Side-chain edits in a nanobody designed against a DUF4143 domain-containing protein

The target was a DUF4143 domain-containing protein from Cyclonatronum, and the sequence used may represent only one domain of it. The site combined several loops with neighbouring strands and a helix. All structures and outcomes here were computed, so designs are ranked by a predicted interface score and not by measured affinity.

Target sequence: MKKATPSQKKVLSQLIFIESFNTLMSETGLQRGELRDDLIQLINADFIHVFEPATFRQVYAYDSDRLDLFCFRATSRGLAQR

Starting nanobody: QVQLQESGGGLVQAGGSLRLSCAASGSLFGLNAMGWYRQAPGKLRELVAAIISDGSLFYADSVKGRFTISRDNAKNTVYLQMNSLKAEDTAVYYCNAALEHGTTNTDYWGQGTQVTVSS

Residues are numbered sequentially along each chain, without an antibody numbering scheme. In the starting model, the target's loop residue Phe17 lay against the binder's Ala33, Tyr37, Leu47, Ala50, Asn96, Ala98 and Asp107. The target's Ile16 met CDR2, its Glu19 met the framework, and its Phe51 and Arg73, both on strands, met CDR3. Each new design was made from the best design so far and compared with it.

The first design carried Asn105→Gln in CDR3 and was inferior by the score. Asn105 had packed against the target's Phe51 and Arg73 and hydrogen-bonded to the latter, whereas the variant could not be placed reliably. Glutamine offers the same amide one carbon further out, which suggests that reach mattered here. The starting design was retained.

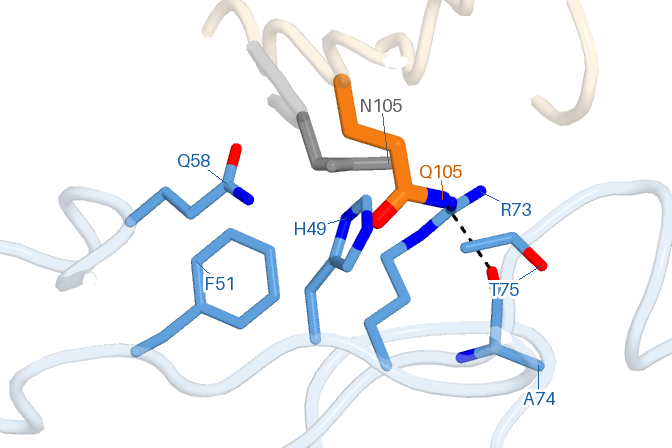
Asn105→Gln near the target's His49, Phe51 and Arg73, with the old side chain gray, the new one orange and target residues blue. In every panel, a dashed line is a polar contact in that particular model; the discussion ignores those that don't recur across predictions.

With Thr103→Tyr and Asp107→Gln, both in CDR3, predicted affinity rose. Thr103 had only grazed the target's Gln58 and Tyr60, but Tyr103 formed a backbone-to-backbone hydrogen bond with Gln58. Gln107 still packed against the target's Phe17 and Ile18, although it lacked the aspartate's salt bridge to Arg73 and hydrogen bond to the Ile18 backbone. Arg73 also exchanged a hydrogen bond with the binder's Leu99 backbone for one with Asn32. The salt bridge thus appeared dispensable, but neither edit could be credited alone. Both were carried forward.

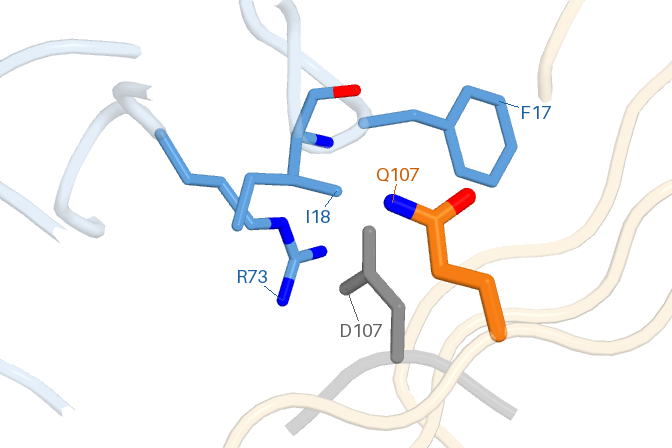
Asp107→Gln with the target's Phe17, Ile18 and Arg73.

Combining Gly35→Pro in CDR1 with Asn105→Asp weakened the modelled interaction. Pro35 packed against the target's Phe17, which glycine had hardly reached. Asp105 kept the contact with Phe51, added His49 and a salt bridge to Arg73, and traded a backbone hydrogen bond with Phe56 for one with Gln58. However, the pose shifted: the binder's Tyr37 lost Phe17 and its hydrogen bond to Glu19, and Asn32 lost Arg73. These losses may have outweighed the new contacts, and the pair was dropped.

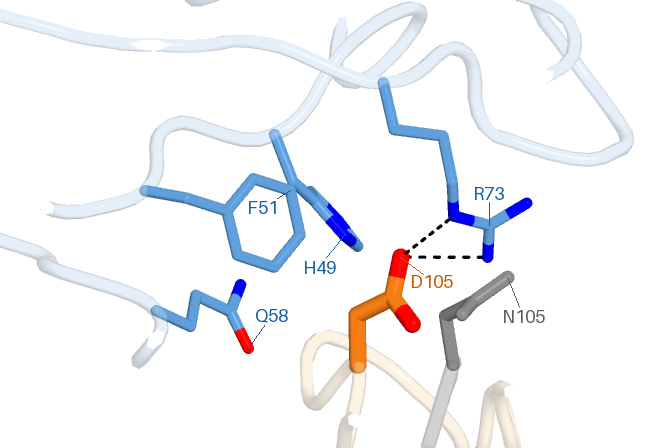
Asn105→Asp with the target's His49, Phe51, Gln58 and Arg73, the old binder laid onto the new pose.

Ile52→Val, in CDR2, left predicted affinity essentially unchanged. Both side chains packed against the target's Ile16, so a slightly smaller aliphatic group seemed sufficient for this nonpolar contact. Ile52 was kept.

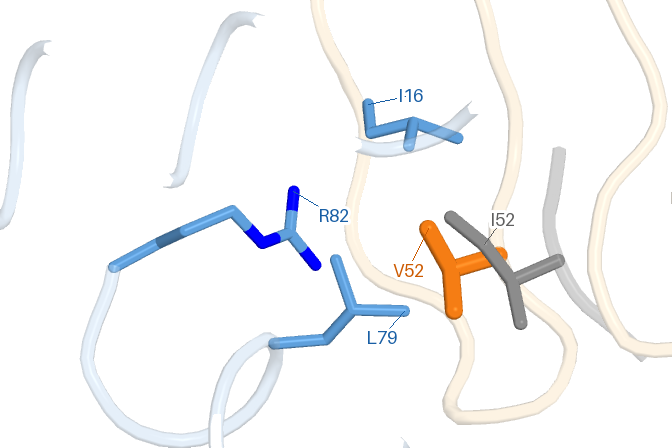
Ile52→Val with the target's Ile16, Leu79 and Arg82.

The design with Asn32→Trp in CDR1 and Gln107→Val was far inferior by the score. Asn32 had hydrogen-bonded to the target's Arg73, and Gln107 had rested on Phe17 and Ile18, but no dependable complex emerged after the edits. Tryptophan may have been too bulky, or valine too short, and the pair could not distinguish these possibilities. Neither was retained.

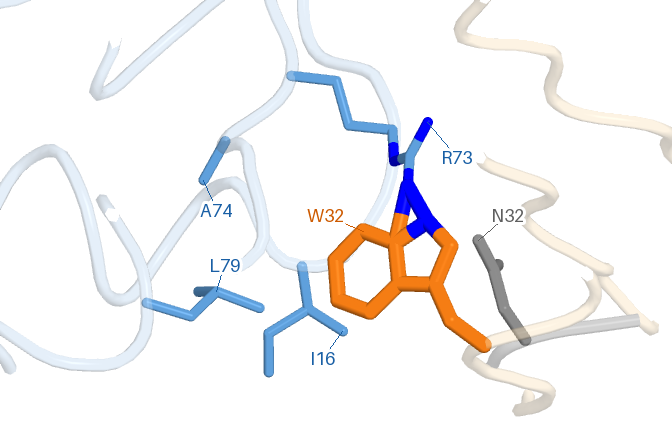
Asn32→Trp with the target's Ile16, Arg73, Ala74 and Leu79.

After Ile52→Leu, the modelled interaction was about as strong as before. Leucine preserved the packing against the target's Ile16 and also reached Leu79 on the helix, without evident benefit. The position seemed indifferent to the exact shape of its aliphatic side chain, and isoleucine again stayed.

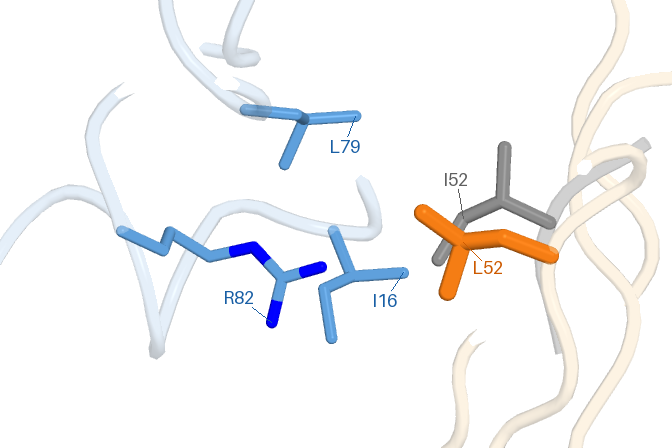
Ile52→Leu with the target's Ile16, Leu79 and Arg82.

When Ile52→Leu was joined by Tyr103→Ser, predicted affinity fell sharply. The model no longer settled on a credible pose. Because Leu52 alone had been neutral, the serine was the likelier cause. The hydrogen bond from Tyr103 to the target's Gln58 had used only backbone atoms, which serine also has, so an effect on the conformation of CDR3 was plausible. The design was discarded.

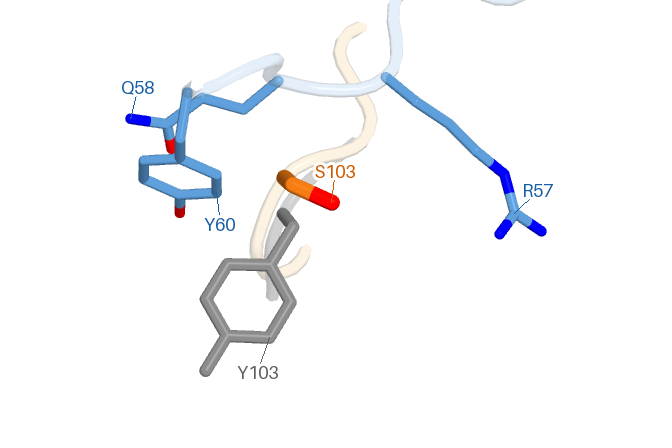
Tyr103→Ser with the target's Arg57, Gln58 and Tyr60, the variant laid onto the earlier pose.

Ala97→Pro, at the base of CDR3, made the modelled interaction much weaker. Ala97 had made only marginal contact with the target's Phe17, yet the variant had no trustworthy placement. Proline restricts the backbone and removes its amide hydrogen, so it may have distorted the segment that presents binder residues 96 and 98 to Phe17. Alanine was kept.

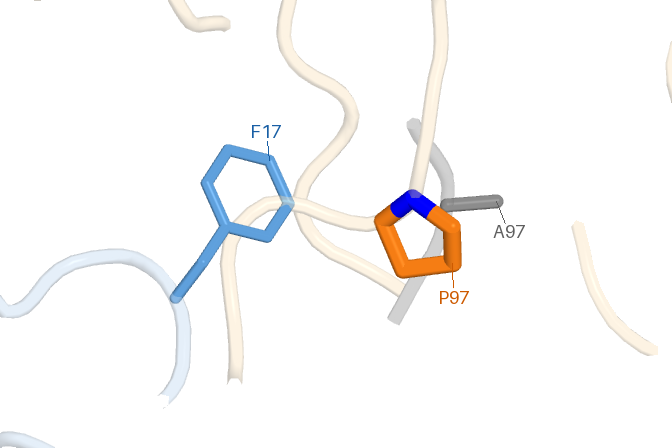
Ala97→Pro with the target's Phe17, the variant laid onto the earlier pose.

Predicted affinity also fell steeply with Ala33→Trp in CDR1. The alanine methyl had packed directly against the target's Phe17, and with tryptophan the binding mode became uncertain. An indole probably occupied space needed by the target's ring. The edit was rejected.

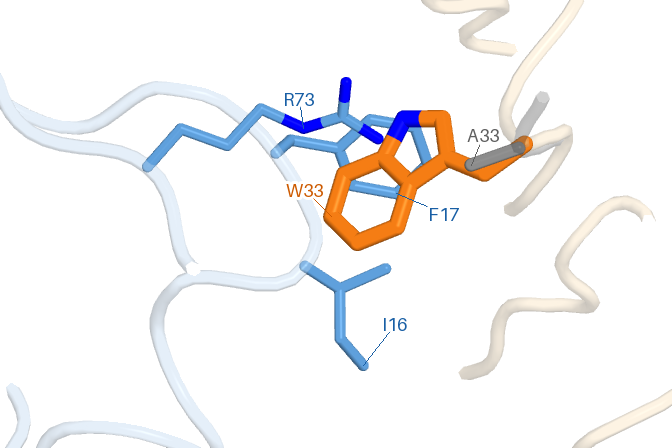
Ala33→Trp with the target's Ile16, Phe17 and Arg73, the variant laid onto the earlier pose.

Ala98→Glu together with Gln107→Leu, both in CDR3, proved far inferior by the score. Both original residues had packed against the target's Phe17, and Gln107 against Ile18 as well, but the variant could not be docked with confidence. A carboxylate beside an aromatic ring could be costly to bury, although the leucine might equally have contributed. Neither edit was kept.

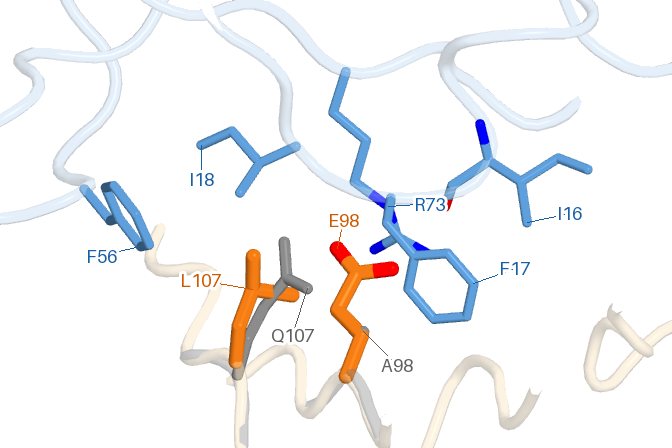
Gln107→Leu and Ala98→Glu with the target's Ile16, Phe17, Ile18, Phe56 and Arg73, the variant laid onto the earlier pose.

Asn96→Ile, in CDR3, strengthened the modelled interaction. The residue packed against the target's Phe17 both before and after, so the gain probably came from the character of that contact. A hydrocarbon side chain suits a phenyl ring and avoids burying a polar amide. This became the best design so far.

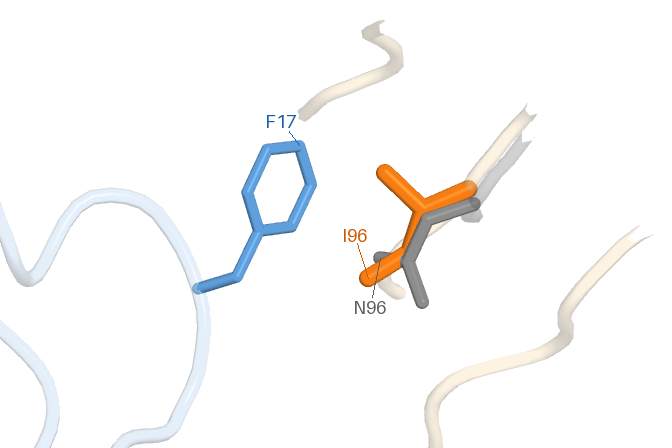
Asn96→Ile with the target's Phe17.

For Ile96→Asn combined with Tyr103→Asp, predicted affinity fell by a large margin. Asn96 still touched the target's Phe17, but the reversion surrendered the preceding gain. Tyr103, which by then packed against the target's Tyr60, gave way to an aspartate that only brushed His49, Gln58 and Tyr60. The size of the fall suggested that aspartate added a penalty of its own, despite a new hydrogen bond from the binder's Asn32 to Ser76. Ile96 and Tyr103 were retained.

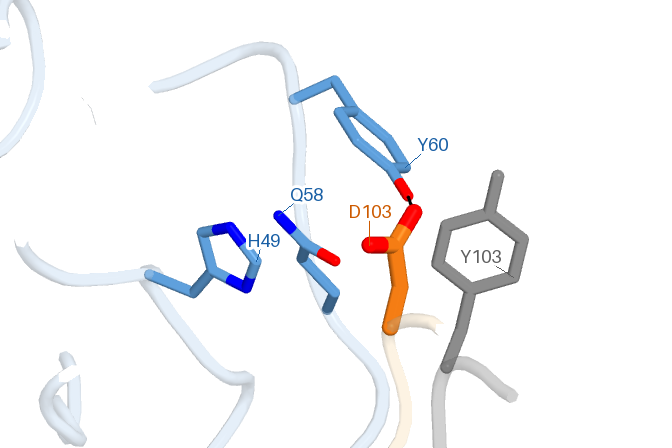
Tyr103→Asp with the target's His49, Gln58 and Tyr60.

With Gly35→Phe and Ile52→Arg, the modelled interaction became far weaker. Gly35 had sat at the fringe of the target's Phe17, and Ile52 had packed against Ile16 and Leu79, but the variant yielded no reliable pose. Phenylalanine could have crowded Phe17, while arginine would have brought positive charge to a nonpolar patch near the target's Arg82. Either might account for the result, and both were dropped.

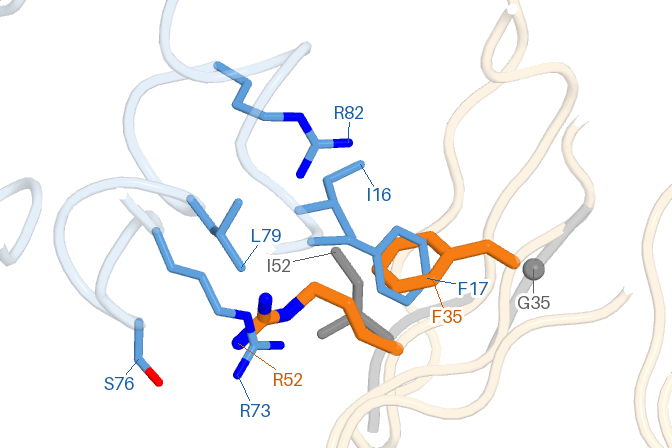
Ile52→Arg and Gly35→Phe with the target's Ile16, Phe17, Arg73, Ser76, Leu79 and Arg82, the variant laid onto the earlier pose.

The design carrying Ala98→Gly and Tyr103→Gly was far superior by the score. Gly98 only skirted the target's Phe17, where alanine had packed, and Gly103 exchanged the tyrosine's contact with Tyr60 for a backbone hydrogen bond to Gln58. Elsewhere, the binder's Asn32 gained a hydrogen bond to Ser76 and packing against Leu79, Ile52 reached Arg82, and Phe58 lost contact with Ser13. Glycine permits backbone angles unfavorable to other residues, so CDR3 may have relaxed and let the binder sit more closely against the helix. The two contributions could not be separated, and both edits were carried forward.

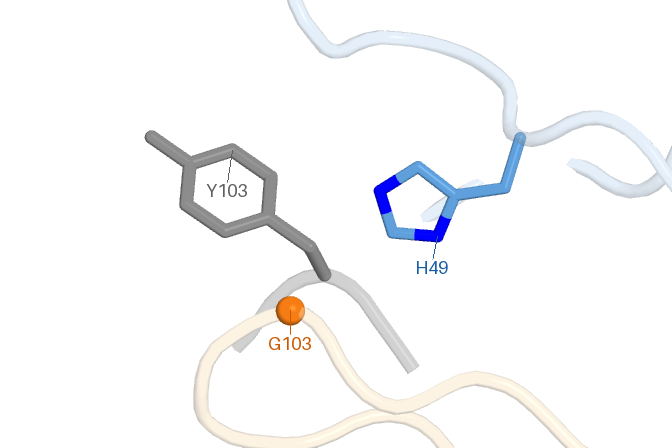
Tyr103→Gly with the target's His49, the old binder laid onto the new pose.

Ala97→Leu with Thr104→Val, both in CDR3, caused predicted affinity to fall markedly. Leu97 made no more contact with the target's Phe17 than alanine had, and Val104 lost the threonine's faint contact with Gln58. The clearer losses lay elsewhere: the binder's Asn32 left Leu79, Asp54 lost its salt bridge to Arg82, and Glu100 left His49. This pointed to an indirect disturbance of the loops, attributable to neither edit alone. The pair was not kept.

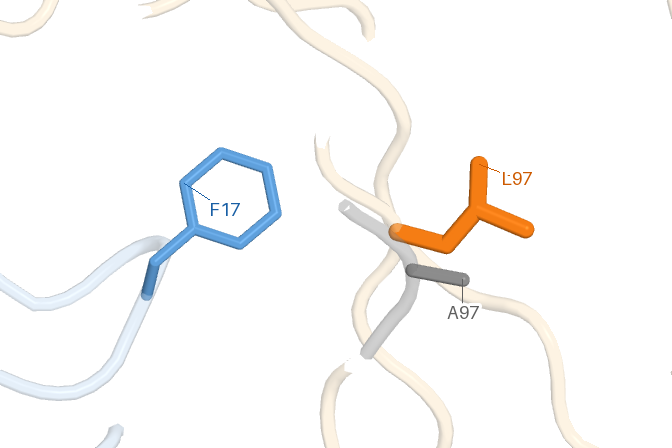
Ala97→Leu with the target's Phe17.

Gly98→Lys and Asn105→Pro together greatly weakened the modelled interaction. No convincing pose remained. Asn105 had packed against the target's His49, Phe51 and Arg73, with hydrogen bonds to His49, Arg73 and the Ala74 backbone, and from its own backbone to Gln58. Proline could not have reproduced this network, while lysine would have placed a long, positive side chain near Phe17 and Arg73. Either edit could have been responsible, and both were discarded.

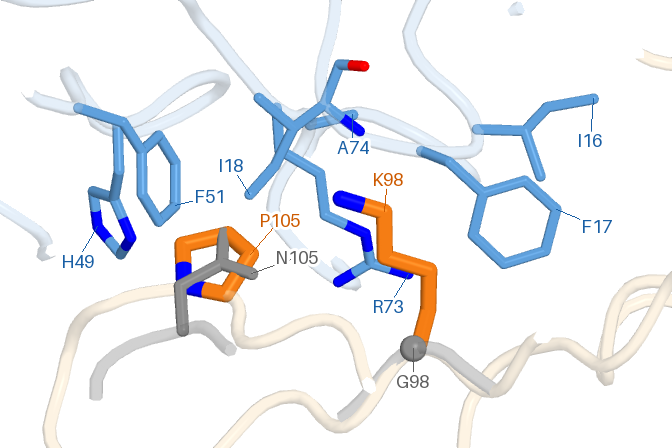
Asn105→Pro and Gly98→Lys with the target's Ile16, Phe17, Ile18, His49, Phe51, Arg73 and Ala74, the variant laid onto the earlier pose.

The best design overall differed from the start by Asn96→Ile, Ala98→Gly, Thr103→Gly and Asp107→Gln. It was far superior to the starting design by the score, and its interface was predicted with confidence.

Final nanobody: QVQLQESGGGLVQAGGSLRLSCAASGSLFGLNAMGWYRQAPGKLRELVAAIISDGSLFYADSVKGRFTISRDNAKNTVYLQMNSLKAEDTAVYYCIAGLEHGGTNTQYWGQGTQVTVSS

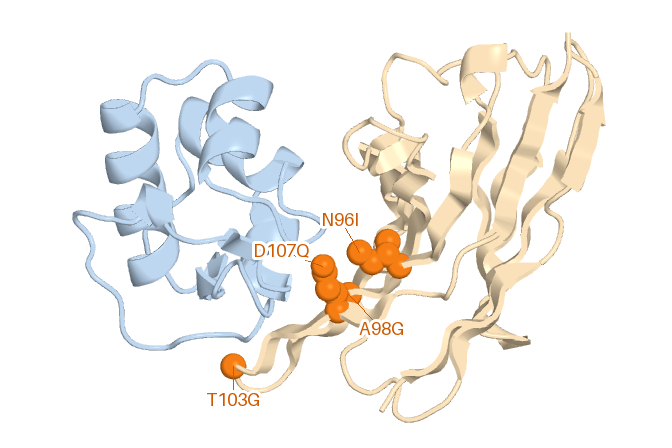
The whole final complex, with the target pale blue, the binder pale orange and side chains that differ from the start as orange spheres.

For this target, the predictions favored a nonpolar but uncrowded pocket for Phe17, lined by the binder's Ala33, Tyr37, Leu47 and Ile96, with small residues nearby at 35, 97 and 98. The target's Ile16 was served by the binder's Ala50, Phe58 and an aliphatic residue at 52, where isoleucine, valine and leucine were comparable. Around His49, Arg73 and Ser76, the favored design used polar binder side chains, notably Asn105, Asn32 and Glu100. Its Gln107 hydrogen-bonded to the target's Ile18 backbone, Tyr37 to Glu19, and Asp54 and Ser56 engaged Arg82. Glycines at binder positions 98 and 103 were favored as a pair.

Among single edits, the predictions argued against tryptophan at 33, proline at 97 and lengthening Asn105 to glutamine. Less certainly, because they appeared only in pairs, they disfavored bulk at 32, 35 or 97, charge at 52 or 98, serine or aspartate at 103, aspartate or proline at 105, and aliphatic replacements for Gln107.